User: The target is a head-tail adaptor protein from Eubacteriales: MAISTISVSIGQLNTPIEIQRFEKQIDDYGFDKSVWKTIARPRCKVDFDDRLIRQILREDGVDTTSVKLFTMRYIANITTKDRIYYKGKEFEIYSIQNINENNRFMRLWGREIEPTS

The starting nanobody, numbered sequentially along its chain, is: QVKLQESGGGLVQPGESLTLSCAVSVRTILFKEMGWYRQAPGKQREMVASIQLFGETKYLDSVKGRFTVSRDNTKNTVKLQMNSLKPEDTAIYYCNAESSKNFVHHNYWGQGTQVTVSS

Backbone model:
């Protein structure tokens, strides 16, 4: 089997996003002040890839949202418990790929969450 | 309604291999992480191996190089290849699948399958 190498064009990493982490916080009066805090502001390439999720699930009636693919320089310690904030929308991180396993670039699969208003 | 069914457990001698398999009853849920936990008598349940939707894996240090986790997303199955088994690997092994939507997290567990490595 040939080794597959993924090439990343640095010139396409020009879209700013935020990576956010939930921080639990209770104030002096016992009120819940927990917030999502920005832990990184990388520049990335954003691709649309809703088709991949549909291929995996292969069923009518699947409750899917748009999946976006965020390619960026590698950042250690990002987990699937973190979220992406991009163009006013929040994305759950479903998978994290260390491209070529060399800690240079990474790819995050994000699923847009439904807004609450 | 989501049911996880493990198979492949049993009694083996040290140095032998087993393959655990876990099937999920539904295909309508996107599981962002699947894997295997184990619990030996008198001990807390511990993560043995996990695999993300697109293949990133994590392993308990004591099983690295001996155990391999894999998943087939089209069949919603996860497998654990266990090589070079040791008496210390004796435990009930549980299949686990995690999903979330709008950060509401759901963990699903199988009933467990016994793996016994004789001394």
């Amino acid at each position: 089997m040939a080794i597959s190498t993924i090439s990343v064009s640095i010139g396409q990493l020009n879209t700013p996003i935020e990576i956010q982490r939930f921080e639990k916080q209770i104030d002096d009066y016992g009120f819940d002040k927990s917030v999502w805090k920005t832990i990184a502001r990388p520049r990335c390439k954003v691709d649309f890839d809703d088709r991949l999720i549909r291929q995996i699930l292969r069923e009518d009636g699947v409750d899917t949202t748009s999946v976006k693919l965020f390619t960026m320089r590698y950042i250690a310690n990002i987990t699937t418990k973190d979220r992406i904030y991009y163009k006013g929308k929040e994305f759950e991180i479903y998978s994290i790929q260390n491209i070529n396993e060399n800690n240079r670039f990474m790819r995050l699969w994000g699923r847009e969450i439904e807004p609450t208003s | 309604q989501v049911k996880l069914q493990e198979s492949g457990g049993g009694l083996v001698q040290p140095g032998e291999s087993l393959t655990l398999s876990c099937a999920v009853s539904v295909r309508t849920i996107l599981f962002k992480e699947m894997g295997w936990y184990r619990q030996a008598p008198g001990k807390q349940r511990e993560m043995v191996a996990s695999i993300q939707l697109f293949g990133e894996t994590k392993y308990l240090d004591s099983v690295k190089g001996r155990f391999t986790v894999s998943r087939d997303n089209t069949k919603n199955t996860v497998k654990l290849q266990m090589n070079s088994l040791k008496p210390e690997d004796t435990a009930i092994y549980y299949c686990n699948a995690e999903s979330s939507k709008n950060f509401v997290h759901h963990n699903y567990w199988g009933q467990g399958t016994q793996v016994t490595v004789s001394s």

Model: All structures and binding outcomes discussed here are computed predictions, not laboratory measurements.

User: Is the Q52L variant worth pursuing for binding?

Model: Not for binding, which is predicted to stay about the same. In CDR2, Gln52 hydrogen-bonds to target Ser95 and the backbone of Ile96. Leucine gives up those bonds and rests against target Thr80, apparently an even trade. The starting design remains the parent.

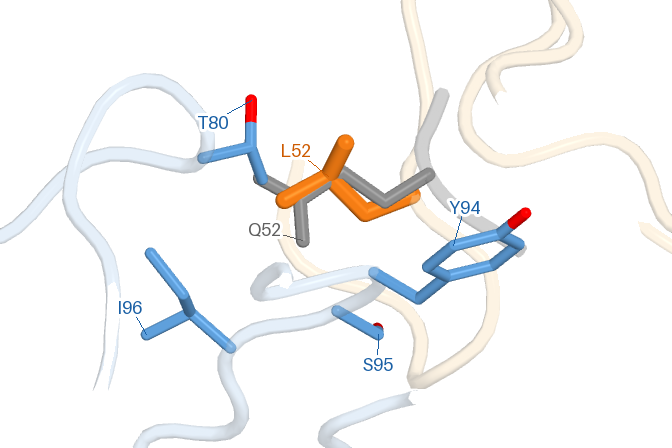
Q52L is shown with the old side chain in gray, the new one in orange, and target Thr80, Tyr94, Ser95 and Ile96 in blue. Throughout, dashed lines are the polar contacts of just the one model drawn; the discussion ignores those that don't recur across predictions.

User: Assess whether L53R/N102L is likely to gain or lose affinity.

Model: It is predicted to lose a great deal. In the parent, CDR2 Leu53 grazes target Ile56, Tyr94 and Ser95, while CDR3 Asn102 lies against target Ile113 and makes backbone-mediated hydrogen bonds with Glu92 and Glu114. The variant cannot be placed reliably. Either a bulky charge at 53 or the missing amide at 102 could be responsible.

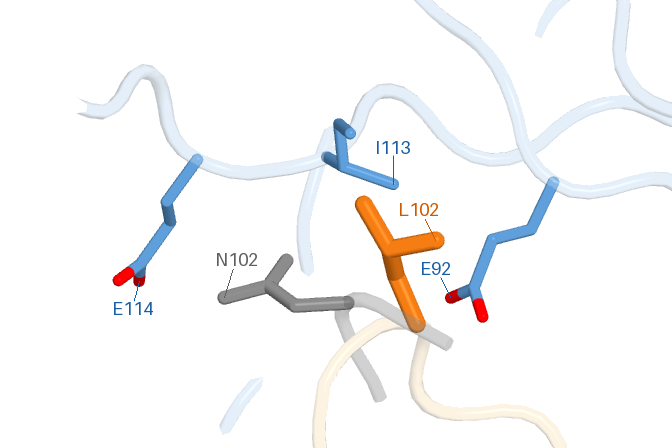
N102L is overlaid on the parent's pose beside target Glu92, Ile113 and Glu114.

User: Would Q52T/N102V hurt the binder's grip on the target?

Model: Yes, predicted binding weakens sharply, and no dependable complex emerges. Threonine may be too short to reach Gln52's partners, target Ser95 and Ile96, and valine lacks Asn102's hydrogen-bonding side chain. Both rounds that replace Asn102 carry a second mutation, so its share of the loss is uncertain.

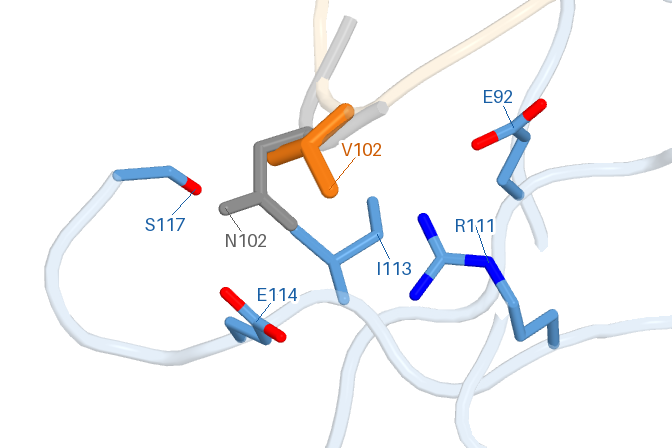
N102V is shown with target Glu92, Arg111, Ile113 and Glu114.

User: Predict the outcome of H105Y on complex formation.

Model: Complex formation is predicted to be favoured. His105 in CDR3 only brushes target Lys81, whereas tyrosine packs against it, plausibly because the larger ring covers more of the lysine's hydrocarbon stem. Binder Phe103 also gains contact with that lysine, although binder Lys101 loses its salt bridge to target Glu114. This variant becomes the parent.

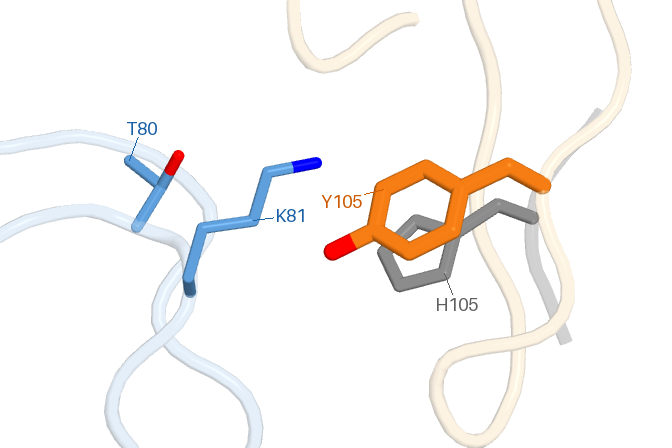
H105Y is shown with target Thr80 and Lys81.

User: What happens to binding in the K32N variant?

Model: It is expected to drop steeply. Lys32 in CDR1 forms a salt bridge with target Glu92, hydrogen-bonds to the backbones of Thr80 and Ile93, and lies along Tyr94. Short, neutral asparagine probably cannot maintain that network, and the variant has no convincing docked position.

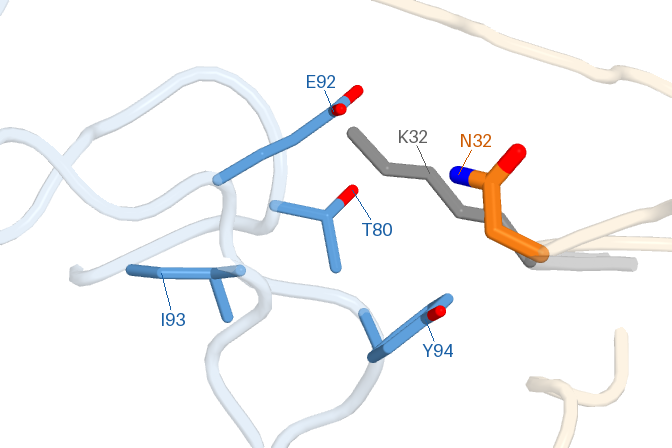
K32N is shown with target Thr80, Glu92, Ile93 and Tyr94.

User: Is Q52R/F54I worth pursuing?

Model: No, it is predicted to bind far worse, with no trustworthy pose. In the parent's CDR2, Gln52 bonds to the backbone of target Ile96, and Phe54 nestles among target Leu52, Ile53, Ile56, Ser95 and Trp109. Isoleucine may fill that largely hydrophobic patch poorly, or arginine may crowd the target strand; this round cannot separate the two.

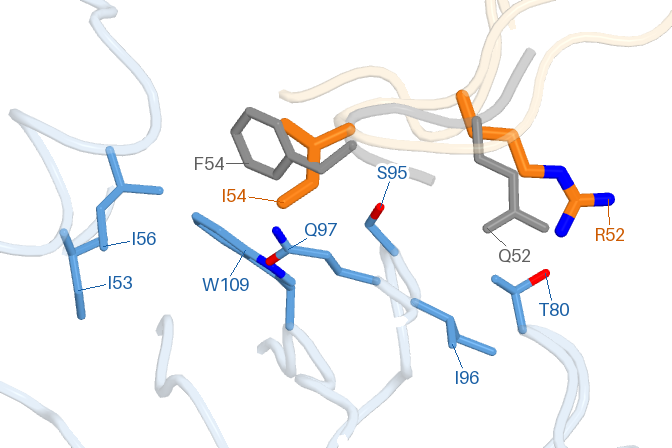
Q52R/F54I is shown with target Ile53, Ile56, Thr80, Ser95, Ile96 and Trp109.

User: Is R27P likely to gain or lose affinity?

Model: It is expected to lose affinity. In this parent, CDR1 Arg27 forms a salt bridge with target Glu59, while proline finds no lasting partner. Binder Leu30 also loses target Leu57 and Tyr94, and binder Phe54 loses target Ile56. Despite new packing by binder Ile29 and Lys32, proline seems to reshape the loop unfavourably.

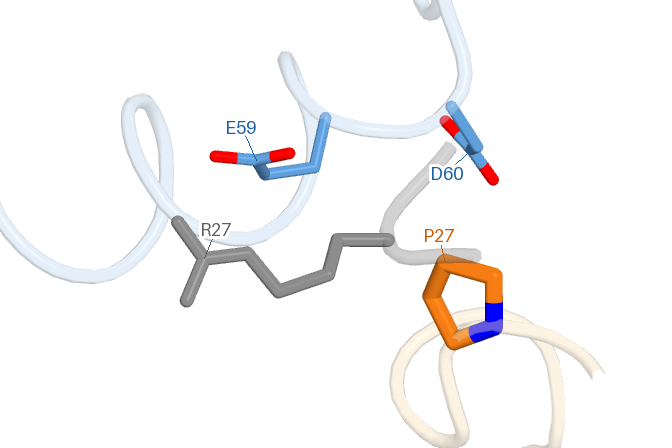
R27P is shown with target Glu59 and Asp60.

User: Would T28S hurt the binder's grip?

Model: No, modelled binding holds steady. Thr28 in CDR1 rests on target Asp60, and serine, lacking the methyl group, only skims it. That contact appears to contribute little. The parent keeps threonine.

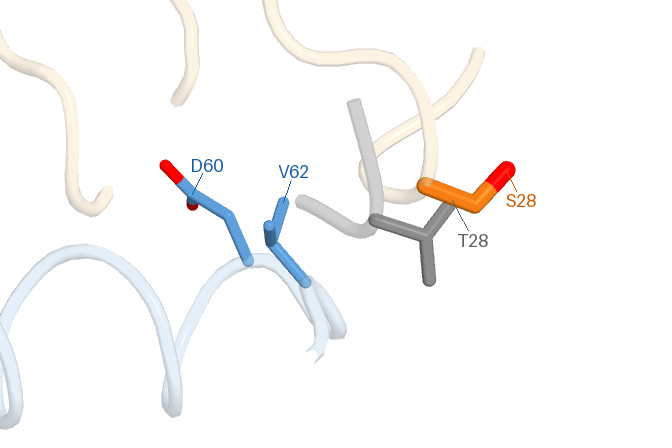
T28S is shown with target Asp60 and Val62.

User: Predict the effect of E56D/K101R on complex formation.

Model: The prediction favours complex formation. In CDR2, Glu56 hardly reaches target Ile96 and Asn98, while aspartate settles against Ile96, though near the like charge of target Glu101. In CDR3, Lys101 merely grazes target Glu92, while arginine forms a salt bridge with target Asp63 and lies against Arg111, as flat guanidinium groups can despite their shared charge.

The pose also shifts: binder Leu30 trades target Leu57 for Gln55 and Glu59, and binder Phe54 trades target Ile53 and Ile56 for Arg51. Neither mutation can take sole credit, and both join H105Y in the parent.

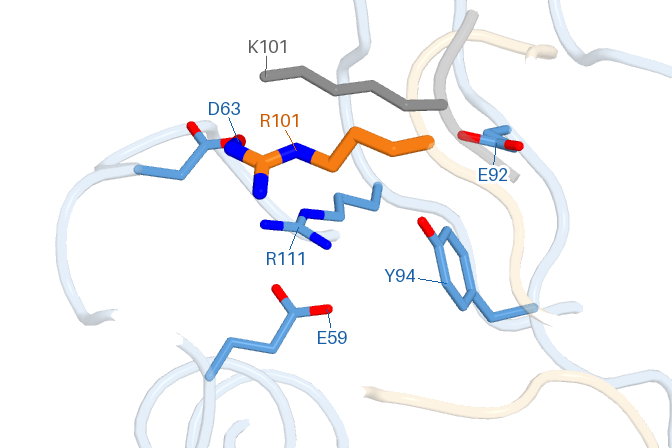
K101R is shown with target Asp63, Glu92 and Arg111.

User: What happens to binding with F103L?

Model: It is predicted to stay put. Leucine keeps this CDR3 position's packing against target Trp36, Arg83, Glu92 and Ile113 and its backbone bond to Glu92, so an aromatic ring seems unnecessary. Binder Arg101 loses its salt bridge to target Asp63 without evident cost, which cautions against crediting that bridge for the previous round. The parent retains Phe103.

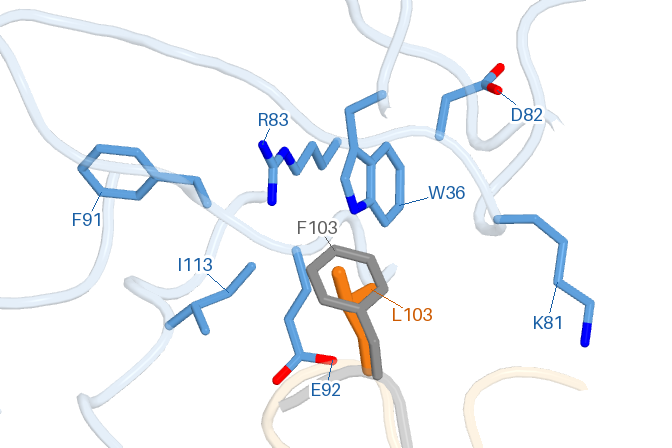
F103L is shown with target Trp36, Arg83, Glu92 and Ile113.

User: Is S100P worth pursuing for binding?

Model: No, computed binding is far worse. Ser100 in CDR3 hydrogen-bonds to target Glu92 and, through its backbone, to Tyr94. Proline removes both the hydroxyl and the backbone amide hydrogen and restricts the loop, any of which might explain why the variant finds no reliable fit.

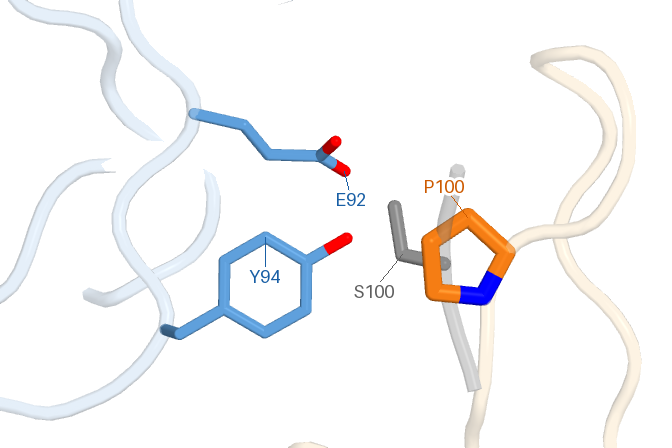
S100P is overlaid on the parent's pose beside target Glu92 and Tyr94.

User: Assess whether L53V is likely to gain or lose affinity.

Model: A loss is predicted. Binder Leu53 lightly touches target Leu52, Gln55, Tyr94 and Ser95, and valine reaches only the latter two. Binder Leu30 exchanges target Gln55 and Glu59 for Ile56, and binder Arg101 loses its salt bridge. The faint contacts at 53 explain little, so the effect may be indirect.

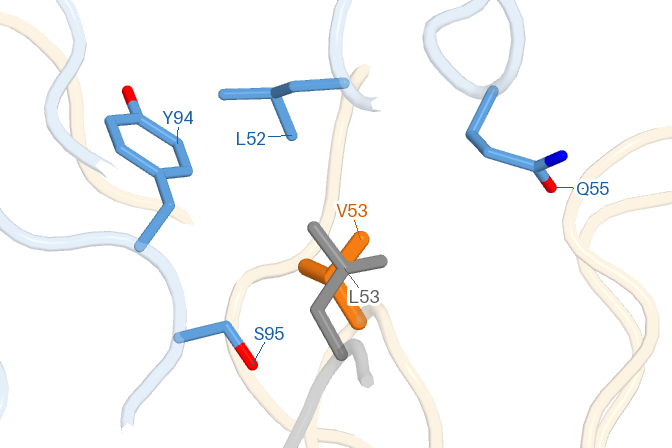
L53V is shown with target Leu52, Gln55, Tyr94 and Ser95.

User: Would L53I/Y105L hurt the binder's grip?

Model: Yes, it is expected to weaken binding greatly. Isoleucine at 53 sits more firmly against target Tyr94, but leucine at 105 loses the hold on target Lys81. Binder Leu30 and Phe54 also lose their contacts with target Gln55, Glu59 and Arg51, though other packing forms. Earlier single mutations show that both positions matter, so either could contribute.

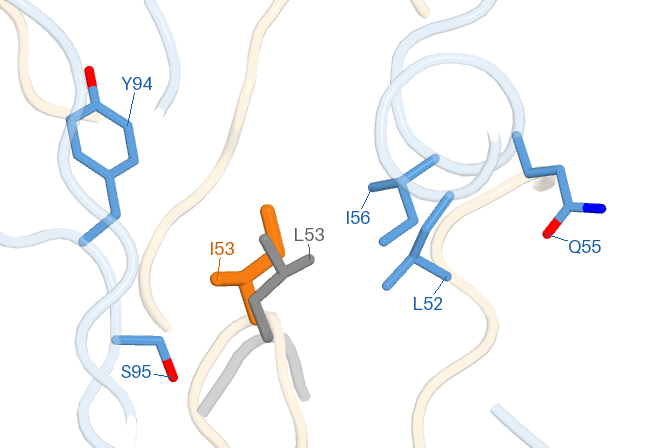
L53I is shown with target Leu52, Gln55, Ile56, Tyr94 and Ser95.

User: Predict the outcome of L53N/R101E on complex formation.

Model: Complex formation is predicted to be disfavoured. Asparagine at 53 makes only glancing contact with target Glu59 and Ser95. Glutamate at 101 gives up target Asp63 and Arg111 and just brushes Glu92 and Tyr94. A negative charge plausibly suits this acidic neighbourhood poorly, but replacing Leu53 could also account for the loss.

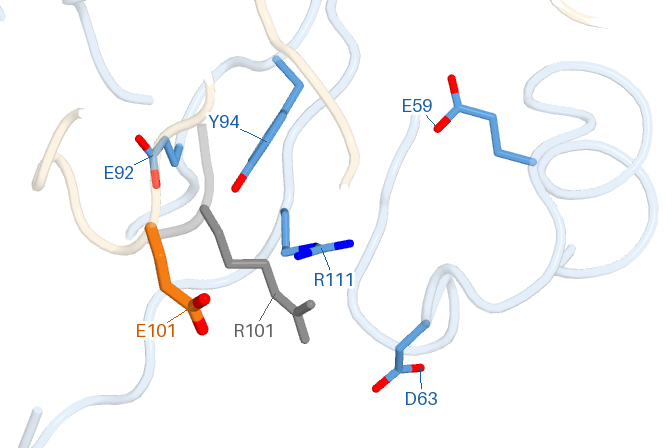
R101E is shown with target Glu59, Asp63, Glu92, Tyr94 and Arg111.

User: What happens to binding in the S100V variant?

Model: Predicted binding falls a long way, leaving no credible pose. Valine, unlike proline, could in principle keep Ser100's backbone bond to target Tyr94, but it has no hydroxyl for target Glu92. Together, the two mutations suggest that serine's hydroxyl, its small size, or both are important.

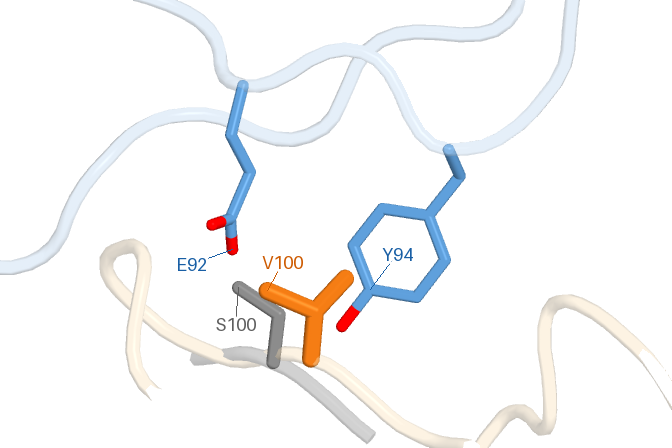
S100V is shown with target Glu92 and Tyr94.

User: Is L30I/Q52L worth pursuing?

Model: Yes, it is predicted to bind better. In CDR1, isoleucine keeps Leu30's packing against target Gln55, Glu59 and Tyr94 and adds Ile56, while losing a backbone bond to Glu59. Leucine at 52 replaces hydrogen bonds to target Ser95 and Ile96 with packing against Thr80 and Ile96, and binder Asp56 no longer sits near target Glu101.

Broader hydrophobic contact may explain the gain. Q52L alone is neutral in the starting design, which hints at a role for Ile30, but the parent has since changed. Both mutations are carried forward.

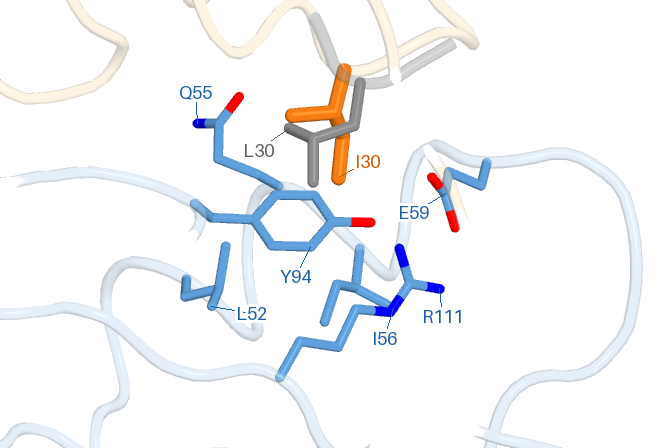
L30I is shown with target Gln55, Ile56, Glu59 and Tyr94.

User: Is E98R likely to gain or lose affinity?

Model: It is predicted to lose heavily. Glu98 in CDR3 forms a salt bridge with target Lys81. Arginine would put a larger, positive side chain opposite that lysine, a probable reason why no well-defined complex is found.

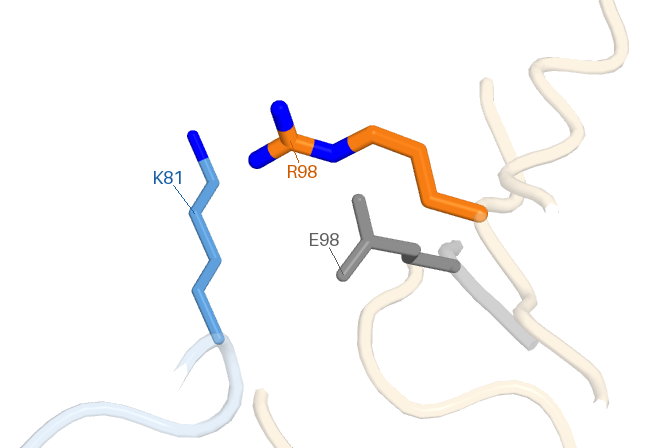
E98R is shown with target Lys81.

User: Would R27K hurt the binder's grip?

Model: No, binding is expected to hold steady. In this parent, Arg27 lies near the like charge of target Arg58, and lysine makes no consistent contact. This suggests that the earlier proline penalty reflects loop shape more than a need for arginine. The parent is unchanged.

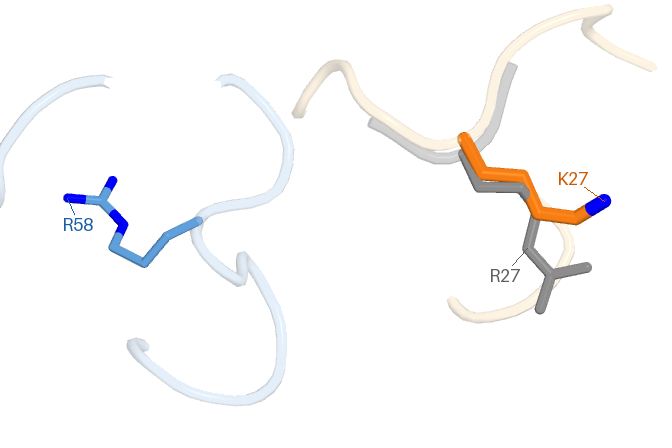
R27K is shown with target Arg58.

User: Which design comes out best overall?

Model: The nanobody carrying L30I/Q52L/E56D/K101R/H105Y has a confidently modelled interface and is predicted to bind far better than the start. Its sequence is: QVKLQESGGGLVQPGESLTLSCAVSVRTIIFKEMGWYRQAPGKQREMVASILLFGDTKYLDSVKGRFTVSRDNTKNTVKLQMNSLKPEDTAIYYCNAESSRNFVYHNYWGQGTQVTVSS

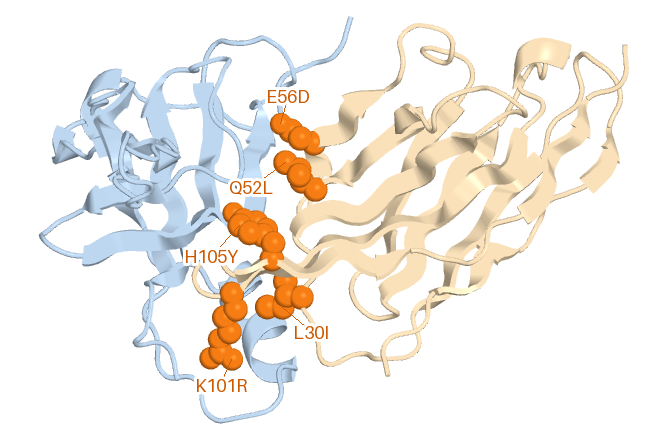
The whole complex shows the target in pale blue and the binder in pale orange, with side chains that differ from the start as orange spheres.

User: What does this target want from a binder?

Model: The predictions favour a polar core around the target strand from Glu92 to Tyr94. On the binder, that means a long, positive Lys32, a small hydroxyl-bearing Ser100 and, less certainly, the amide of Asn102. Target Lys81 is best met by acidic Glu98 and aromatic Tyr105.

Around that core, they favour hydrophobic binder residues: Ile30 and Phe54 between the target's helix and strand, Leu52 against target Thr80 and Ile96, and phenylalanine or leucine at 103 beside target Trp36 and Ile113. Binder Ile30 and Leu52 are supported as a pair, as are Asp56 and Arg101. Leucine remains preferred at 53 despite its light contacts, while lysine at 27 and serine at 28 are tolerated.

The predictions argue against proline at 27 or 100, valine at 53 or 100, a short neutral residue at 32, and charge reversal at 98.